Nanobody variants against a bacterial cyanophycin synthase-like N-terminal domain-containing protein

Target sequence: MPAKPTDHLPIIFSNPLFTLQIKQNHSDTSIKMVMLTNHLNTKTLPNTTKVLNNNLPKIYSHKCFNYLNAPFQREVKKTEIGHLFEHILLEYLSDLKKDPDEKFILEGKTKWDWQTDNVGIFHIKLNIGFSDEVIVYSALEKAISLLKIILKTNSKKAQILQKPQTLTS

Starting nanobody (VHH) sequence: EVQLLESGGGEVQPGGSLRLSCAASGFTFSSVQMSWYRQAPGKQREWVSVINTYGNTGYAESVKGRFTISRDNAKNTLYLQMSSLRAEDTAVYYCAKINEYDIDDAEYWGQGTLVTVKP

Co-folded model of the target and the binder:
């Protein structure tokens, strides 16, 4: 008798900045990302490149499908948060998943349509399934932590570095 | 001057409901992310819920499914509808205006309203 398909219930990560709903099948991982902040694009996130330089420098050479495979370096300062999270996640997955013959190409796609969905909802799909579940959740943990750092757009430290000028009323 | 005035706290039996309100003034309410926090005696203040300007909402796991955050931009008022209350929900509840530059850190807090769930 054929075994019943495994029913993989969605896993939810929740924090004050965003939520993720994760579903996997044999070949894919689907992520629904809901932004809880007003920052939806890296244009408003000045720490993005500093954090990426310090933690994931290889991310800049990722290819962006929408721009004829142009390097992510061209998009990083002006990309939607869902797309940024996709690339962060792909880079952590690349570090964790070894492919000795290099035939498997790890890919991601991010979609959003804010005429149908509420503003700030992203749908991310990765071509990695539940046979690599441990690796996926390890990468998710790391990616969530990094994105939280990026989403803190300023700190009191940034305000201290203001120009040393006499204030005019 | 930014002012946040919470109300609606009180005593309630386990399984009961309360609705908290936060009247806001001194800023453009509709353009600001708003949050609820709570602090039980002897504990650190903890995040409860957030609502952003697009209407997206998020909840701490301990309250998800029982609490509902909402806002009325015409009345400059933030709400927290609490249902299925438990003893561990006993705390002072704070309305918070979220800092647009450090979204983990509230910029302004209300004075709080006490919710007591009797055993």
């Amino acid at each position: 008798m054929p075994a019943k398909p495994t029913d993989h219930l969605p896993i939810i990560f929740s924090n004050p900045l965003f939520t993720l709903q994760i579903k996997q099948n044999h070949s894919d991982t689907s992520i629904k990302m809901v932004m809880l902040t007003n920052h939806l694009n890296t244009k408003t996130l000045p720490n993005t490149t500093k954090v990426l330089n310090n933690n994931l420098p290889k991310i800049y050479s990722h290819k962006c499908f929408n721009y004829l495979n142009a390097p992510f370096q061209r998009e990083v300062k002006k990309t939607e948060i869902g797309h940024l999270f996709e690339h962060i996640l792909l880079e952590y997955l690349s570090d964790l998943k070894k492919d000795p013959d290099e035939k498997f190409i790890l890919e991601g796609k991010t979609k959003w349509d804010w005429q149908t969905d509420n503003v700030g909802i992203f749908h991310i799909k990765l071509n990695i399934g539940f046979s690599d579940e441990v690796i996926v959740y390890s990468a998710l943990e790391k990616a969530i932590s990094l994105l939280k750092i990026i989403l803190k757009t300023n700190s009191k430290k940034a305000q201290i570095l203001q120009k040393p000028q006499t204030l005019t009323s | 001057e930014v002012q946040l005035l919470e109300s609606g706290g009180g005593e309630v039996q386990p399984g009961g409901s309360l609705r908290l309100s936060c009247a806001a003034s001194g800023f453009t309410f509709s353009s600001v992310q708003m949050s609820w926090y709570r602090q039980a005696p002897g504990k650190q203040r903890e995040w409860v819920s957030v609502i952003n300007t697009y209407g997206n909402t998020g909840y701490a796991e301990s309250v998800k499914g029982r609490f509902t955050i909402s806002r009325d931009n015409a009345k400059n008022t933030l709400y927290l509808q609490m249902s299925s209350l438990r003893a561990e929900d006993t705390a002072v509840y704070y309305c918070a205006k979220i800092n647009e530059y450090d979204i983990d850190d509230a910029e302004y807090w209300g004075q709080g309203t006490l919710v007591t769930v009797k055993p």

The site centers on target residues Val34 to Leu40, where a strand runs into a loop. It also takes in the target's Ser14 to Leu17 segment, the loop bearing Asn118 and Val119, and the region around helical Lys152. In the starting binder, CDR2 lies along the central stretch and hydrogen-bonds to its backbone, CDR1 meets target Thr37 and Asn38, and CDR3 reaches target Leu17, His39, Lys152 and Asn154. Binder framework residue Trp47 rests against target Asn15 and Pro16.

All structures are computed, and each change in binding reflects how a structure prediction model rates the variant's interface, not a measurement. Each step mutates the best binder so far, called the reference. Residues are numbered sequentially along each chain, not by an antibody scheme.

Step 1 combines p.Asn56Tyr and p.Thr57Phe in CDR2, and predicted binding is much weaker. In the reference, binder Asn56 sits against target Val34 and hydrogen-bonds to target Asn118 and the backbone of Met35 and Val119, while binder Thr57 only grazes target Leu36. The variant cannot be placed reliably. An aromatic ring may be unable to replace the compact amide, though either mutation could be responsible.

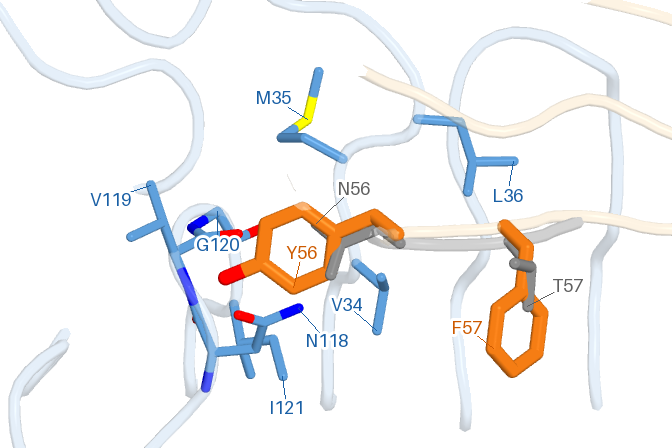
Mutations p.Asn56Tyr and p.Thr57Phe are laid onto the reference pose near target Val34, Met35, Leu36 and Val119, with old side chains gray, new ones orange and target residues blue. Only one of the repeated predictions is pictured each time, with dashes for its possible hydrogen bonds; some don't hold up in repeat predictions, and the text doesn't count them.

Step 2, p.Tyr54Asn, ranks lower than the reference. Binder Tyr54 lies against target Asn38, Leu40 and Val119, whereas asparagine keeps only the Val119 contact. Nearby, binder Gln33 and Thr53 lose hydrogen bonds to target Asn38, and binder Asn52 trades its bond to the backbone of target Thr37 for one to Leu36. The ring probably both covers nonpolar surface and steadies the neighboring polar contacts.

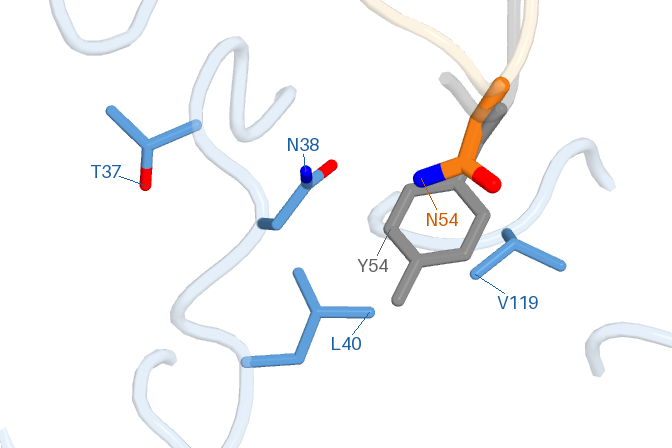
Mutation p.Tyr54Asn is shown with target Thr37, Asn38, Leu40 and Val119.

In step 3, p.Val50Tyr and p.Gly58Glu are predicted to weaken binding greatly. Both original binder residues lie by target Leu36, Val50 packing against it and Gly58 just reaching it. No dependable pose emerges for the variant. There may be too little room around this leucine for a ring and a charged side chain.

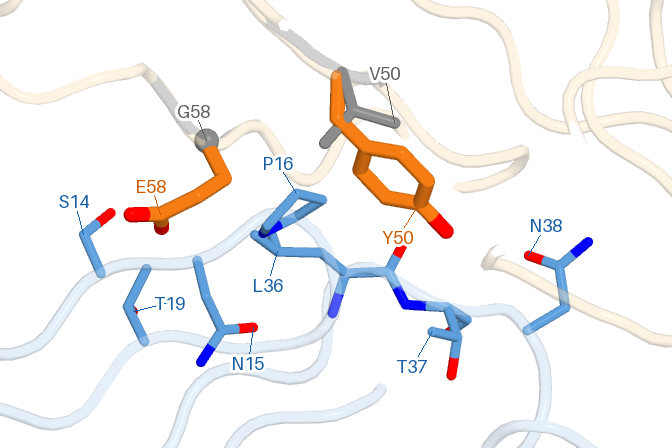
Mutations p.Val50Tyr and p.Gly58Glu are laid onto the reference pose near target Pro16, Thr19 and Leu36.

Step 4 pairs p.Asn52Tyr with p.Tyr54Glu and ranks far lower. Binder Asn52 normally contacts target Leu36 and hydrogen-bonds to the backbone on either side, at Met35 and Thr37. The variant gives up this amide along with the ring at position 54, and its placement is too uncertain for new contacts to be described.

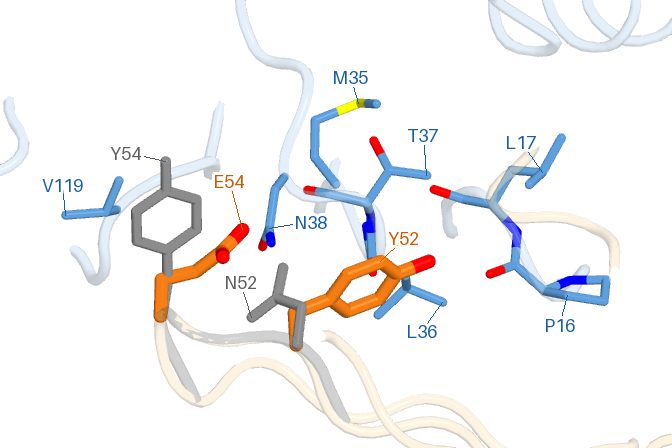
Mutations p.Asn52Tyr and p.Tyr54Glu are laid onto the reference pose beside target Met35 to Asn38 and Val119.

With p.Tyr54Glu alone, in step 5, predicted binding is again much weaker. Glutamate keeps contact with target Val119 but not Asn38 or Leu40, and the same neighboring hydrogen bonds disappear as in step 2. A new contact between binder Val50 and target Pro16 does not compensate. Glutamate may fare worse than asparagine because it brings a charge to a partly nonpolar patch.

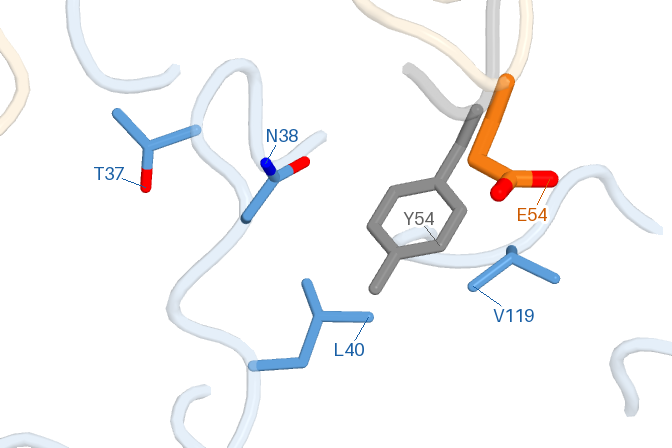
Mutation p.Tyr54Glu is shown with target Thr37, Asn38, Leu40 and Val119.

Step 6 introduces p.Asn52Glu and p.Tyr59Phe, and the variant ranks lower. Binder Glu52 still meets target Leu36, but the bonds to the target backbone are gone, plausibly because a carboxylate cannot donate hydrogen bonds as an amide does. Binder residue 59 loses its backbone hydrogen bond to target Ser14, and binder Gln33 and Thr53 lose their bonds to target Asn38. The share of each mutation is unresolved.

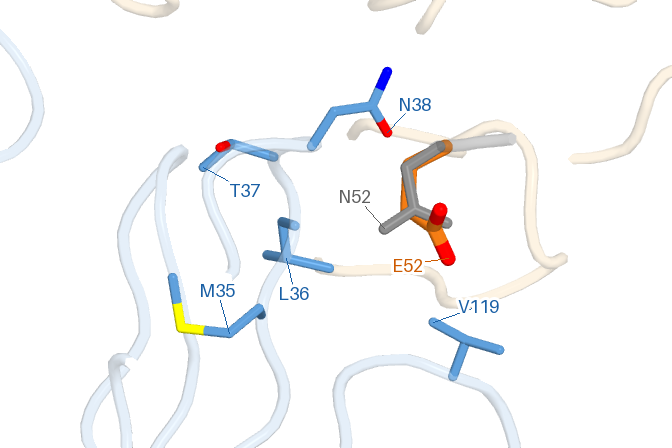
Mutation p.Asn52Glu appears beside target Met35 to Asn38 and Val119.

In step 7, p.Asn56Asp and p.Tyr101Lys give much weaker predicted binding. The model finds no reliable arrangement for the complex. Aspartate has the shape of binder Asn56 but lacks its donor group, which may matter next to the backbone of target Met35 and Val119. Removing binder Tyr101, which rests on target Asn154, could also contribute.

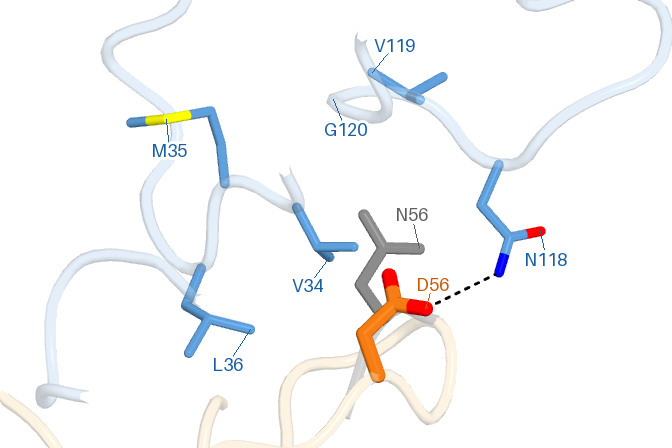
Mutation p.Asn56Asp is shown with target Val34, Met35, Asn118 and Val119.

Step 8 combines p.Val32Ser in CDR1 with p.Ile103Gly in CDR3 and is predicted to strengthen binding. Binder Val32 has no stable target contact, while serine lightly touches target Asn38. Binder Ile103 packs against target Leu17, whereas glycine only skims target Leu17, Thr37 and Leu151, and binder Asp104 now settles against Leu17. A smaller, more flexible residue may let CDR3 fit better, although neither mutation is tested alone. Both are carried forward in the new reference.

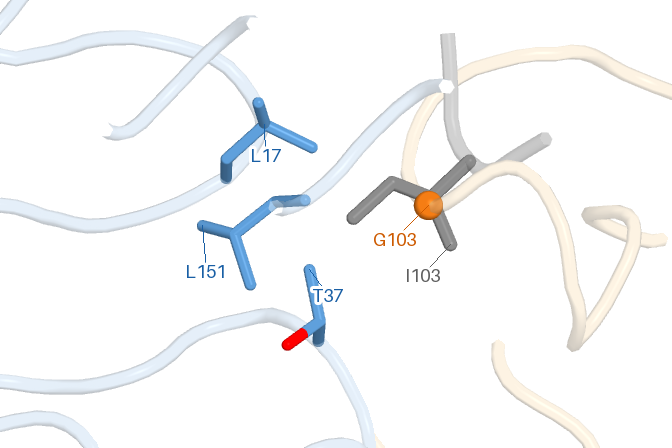
Mutation p.Ile103Gly is shown near target Leu17, Thr37 and Leu151, with the old binder laid onto the new pose.

Step 9, p.Tyr54Phe with p.Asn56Thr, ranks far below this reference. Phenylalanine retains packing with target Leu40 and Val119 but not Asn38. Threonine keeps the hydrogen bond to the backbone of target Val119 while losing target Val34 and Met35. The binder shifts, and its Asn52 also loses the bond to target Met35, suggesting that even modest changes can pull CDR2 out of alignment with the strand.

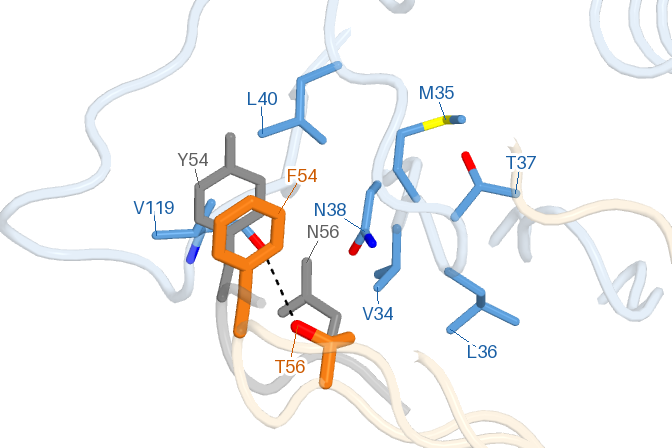
Mutations p.Tyr54Phe and p.Asn56Thr appear with target Val34, Met35, Asn38, Leu40 and Val119.

In step 10, p.Asp102Tyr and p.Ala106Phe leave predicted binding about the same. Binder residue 102 goes from glancing contacts around target Lys152 to packing against target Pro46, and residue 106, previously without a steady partner, reaches target Ile160. The pose moves, however, and binder Gln33, Glu100 and Asp104 lose interactions with target Leu36, His39 and Leu17, respectively. Gains and losses appear to cancel, and the reference stays.

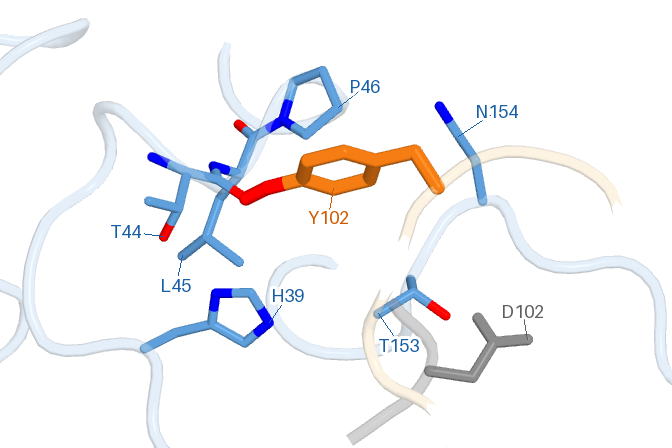
Mutation p.Asp102Tyr is shown near target His39, Pro46 and Asn154, with the old binder laid onto the new pose.

Step 11 makes p.Ser32Met and p.Asp104Ser and ranks about level with the reference. Methionine loses the light touch on target Asn38. Binder Ser104 stays against target Leu17 but gives up target Pro16 and the salt bridge to Lys152, and binder Glu100 loses its bond to target His39. The salt bridge therefore seems dispensable, as exposed ion pairs often are. Neither mutation is kept.

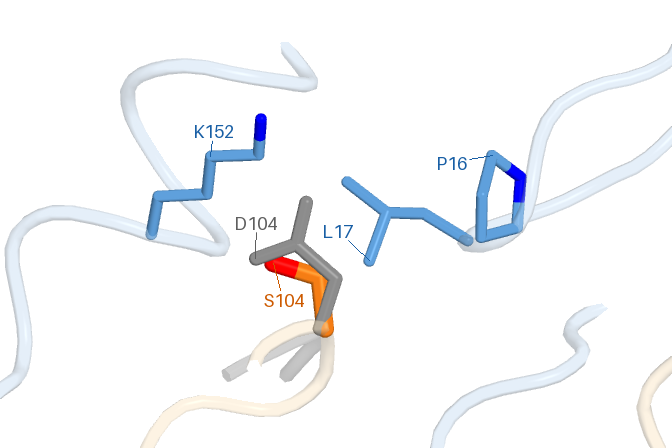
Mutation p.Asp104Ser is shown with target Pro16, Leu17 and Lys152.

Step 12 brings in p.Asn56Ile and p.Glu100Asn, which are predicted to weaken binding sharply. The variant has no trustworthy pose. Binder Glu100 bonds to target His39 through its backbone, which asparagine could in principle also do. Position 56 is thus the likelier cause, since an isoleucine side chain cannot hydrogen-bond to target Met35 or Val119.

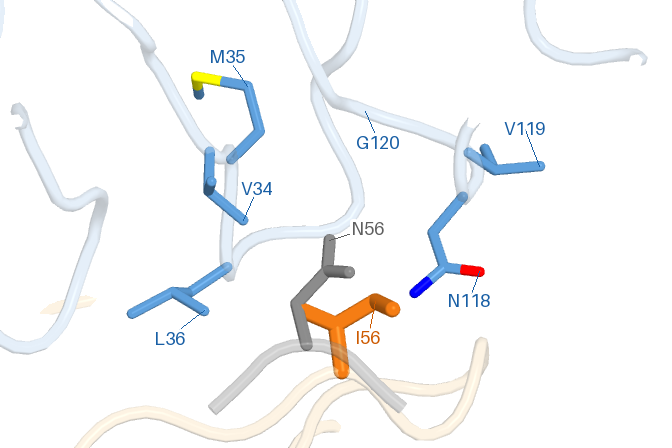
Mutation p.Asn56Ile appears among target Val34, Met35, Asn118 and Val119.

With p.Asn56Leu and p.Gly58Tyr, step 13 also ranks far lower. Its contacts cannot be assigned with confidence. Leucine is close to asparagine in size but offers no polar group to the target backbone, and tyrosine adds bulk where binder Gly58 approaches target Leu36. Either could disturb the fit of CDR2.

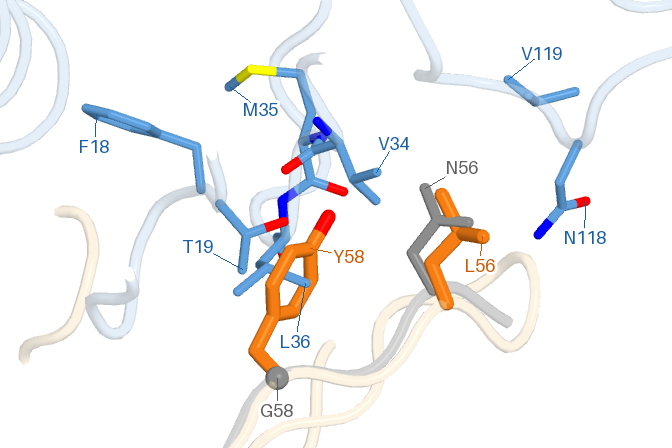
Mutations p.Asn56Leu and p.Gly58Tyr are laid onto the reference pose near target Thr19, Met35, Leu36 and Val119.

In step 14, p.Asn52Gly and p.Thr57Met make predicted binding weaker. Glycine forfeits the bonds to the backbone of target Met35 and Thr37 and most of the contact with Leu36. Methionine, like threonine before it, only brushes that leucine. The pose shifts, and binder Thr53 loses its packing and backbone hydrogen bond with target Asn38. The missing amide is the more plausible cause.

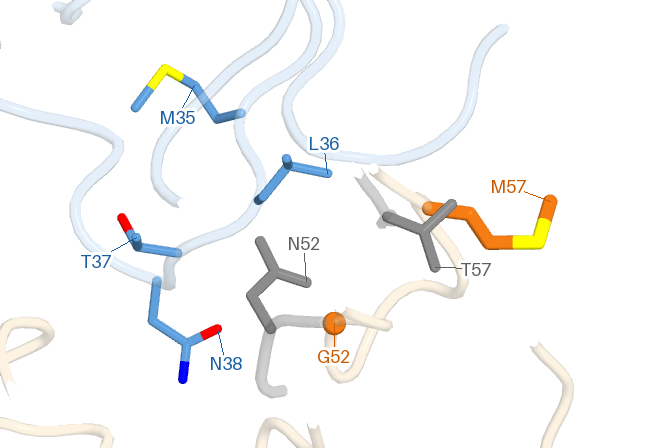
Mutations p.Asn52Gly and p.Thr57Met are shown along target Met35 to Asn38.

Step 15 pairs p.Gln33Val with p.Glu100Tyr, and predicted binding is stronger. Binder Tyr100 keeps the backbone hydrogen bond to target His39 and adds packing against it, a role that suits an aromatic ring. Binder Gln33, which in this reference bonds to the backbone of target Leu36, gives way to a valine that lightly touches target Leu36 and Asn38. Binder Val50 gains contact with target Pro16, while binder Tyr54 loses its packing with target Asn38. The histidine contact may explain the gain, but the mutations are not separated. Both enter the reference.

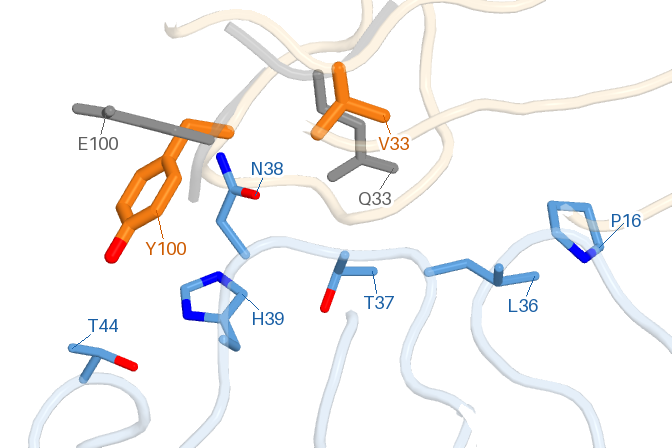
Mutations p.Gln33Val and p.Glu100Tyr appear with target Pro16, Leu36 to His39 and Thr44.

Step 16, p.Asn52Ile with p.Gly58Ile, ranks far lower. The model cannot settle on a pose. Isoleucine at binder position 52 cannot reproduce the amide's bonds to target Met35 and Thr37, and branched side chains at both positions may crowd target Leu36.

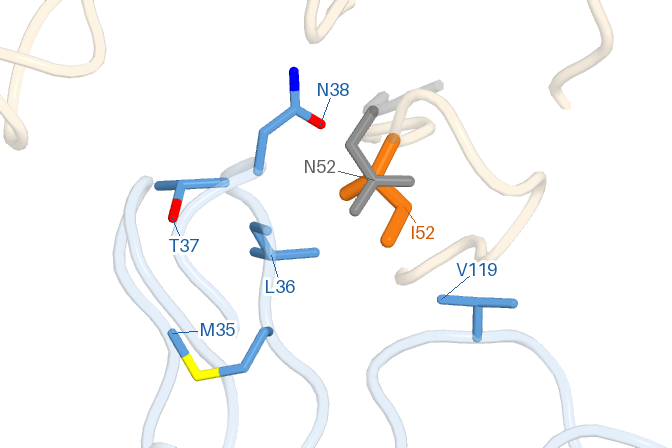
Mutation p.Asn52Ile is shown beside target Met35 to Asn38 and Val119.

In step 17, p.Thr53Ser alone is predicted to strengthen binding. Serine keeps threonine's hydrogen bond to target Asn38 and regains a bond from its own backbone that is present in the starting design but absent from the reference. The backbone of binder Ser31 also bonds to target Asn38, and binder Val33 now packs against target Thr37 and Asn38. Dropping the methyl group while keeping the hydroxyl probably lets CDR1 and CDR2 close around this loop. The variant becomes the reference.

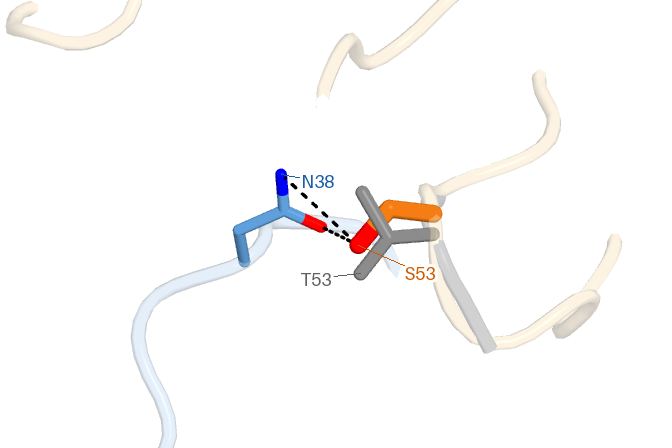
Mutation p.Thr53Ser is shown with target Asn38.

Step 18 combines p.Asn56Asp and p.Asp102Glu, and predicted binding is much weaker. Binder Asp56 still contacts target Val34 and bonds to Asn118, but no longer bonds to the backbone of target Met35 and Val119. Binder residue 102 moves from target Lys152 to Lys156, and the contacts just gained by binder Ser31 and Val33 disappear. Together with step 7, this suggests that position 56 needs a hydrogen-bond donor as well as a matching shape, although both variants carry a second mutation.

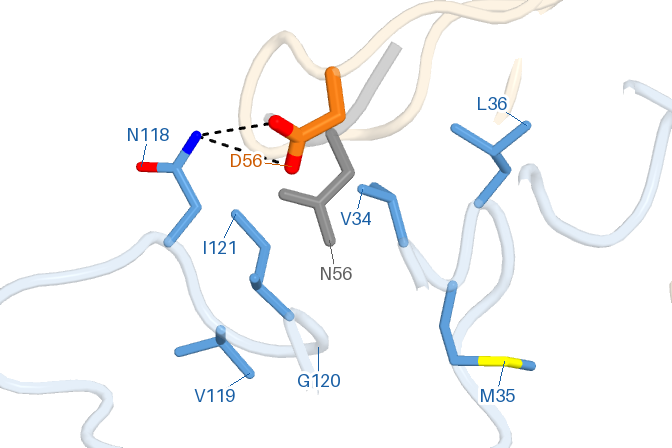
Mutation p.Asn56Asp appears with target Val34 to Leu36 and Asn118 to Ile121.

The best design overall is the variant from step 17. It carries p.Val32Ser, p.Gln33Val, p.Thr53Ser, p.Glu100Tyr and p.Ile103Gly, ranks far higher than the start, and has a confidently predicted interface.

Final nanobody sequence: EVQLLESGGGEVQPGGSLRLSCAASGFTFSSSVMSWYRQAPGKQREWVSVINSYGNTGYAESVKGRFTISRDNAKNTLYLQMSSLRAEDTAVYYCAKINYYDGDDAEYWGQGTLVTVKP

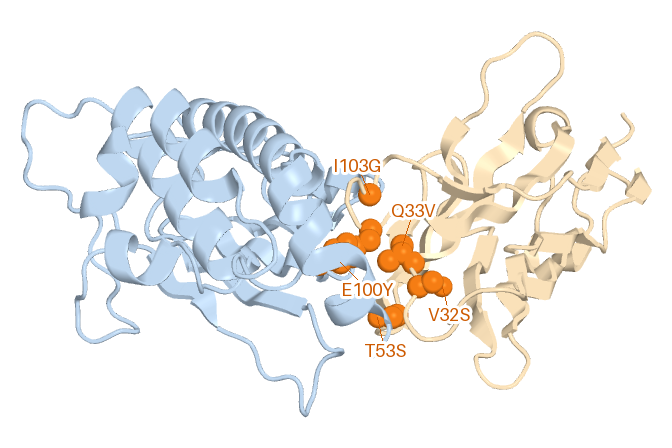
The whole final complex is shown with the target pale blue, the binder pale orange and the side chains that differ from the start as orange spheres.

Against this target, the predictions favor a CDR2 that meets the target backbone with short, neutral amides: binder Asn52 for target Met35 and Thr37, and binder Asn56 for target Met35 and Val119. Every variant that replaces either ranks lower, and far lower in the case of Asn56, though neither is mutated alone. Single mutations support tyrosine at binder position 54, covering target Asn38, Leu40 and Val119, and serine over threonine at position 53, beside target Asn38.

Around this core, the predictions favor binder Val33 against target Thr37 and Asn38 together with binder Tyr100 against target His39, and the small binder residues Ser32 and Gly103 as a pair. Binder Trp47 and Val50 supply packing at target Pro16 and Leu36, respectively. The salt bridge to target Lys152 appears less important, and added rings at binder positions 102 and 106 bring no predicted net benefit. The changes to avoid, on these predictions, are loss of the amides at binder positions 52 and 56, loss of the ring at 54, acidic side chains at any of the three and, more tentatively, added bulk at 50 and 58.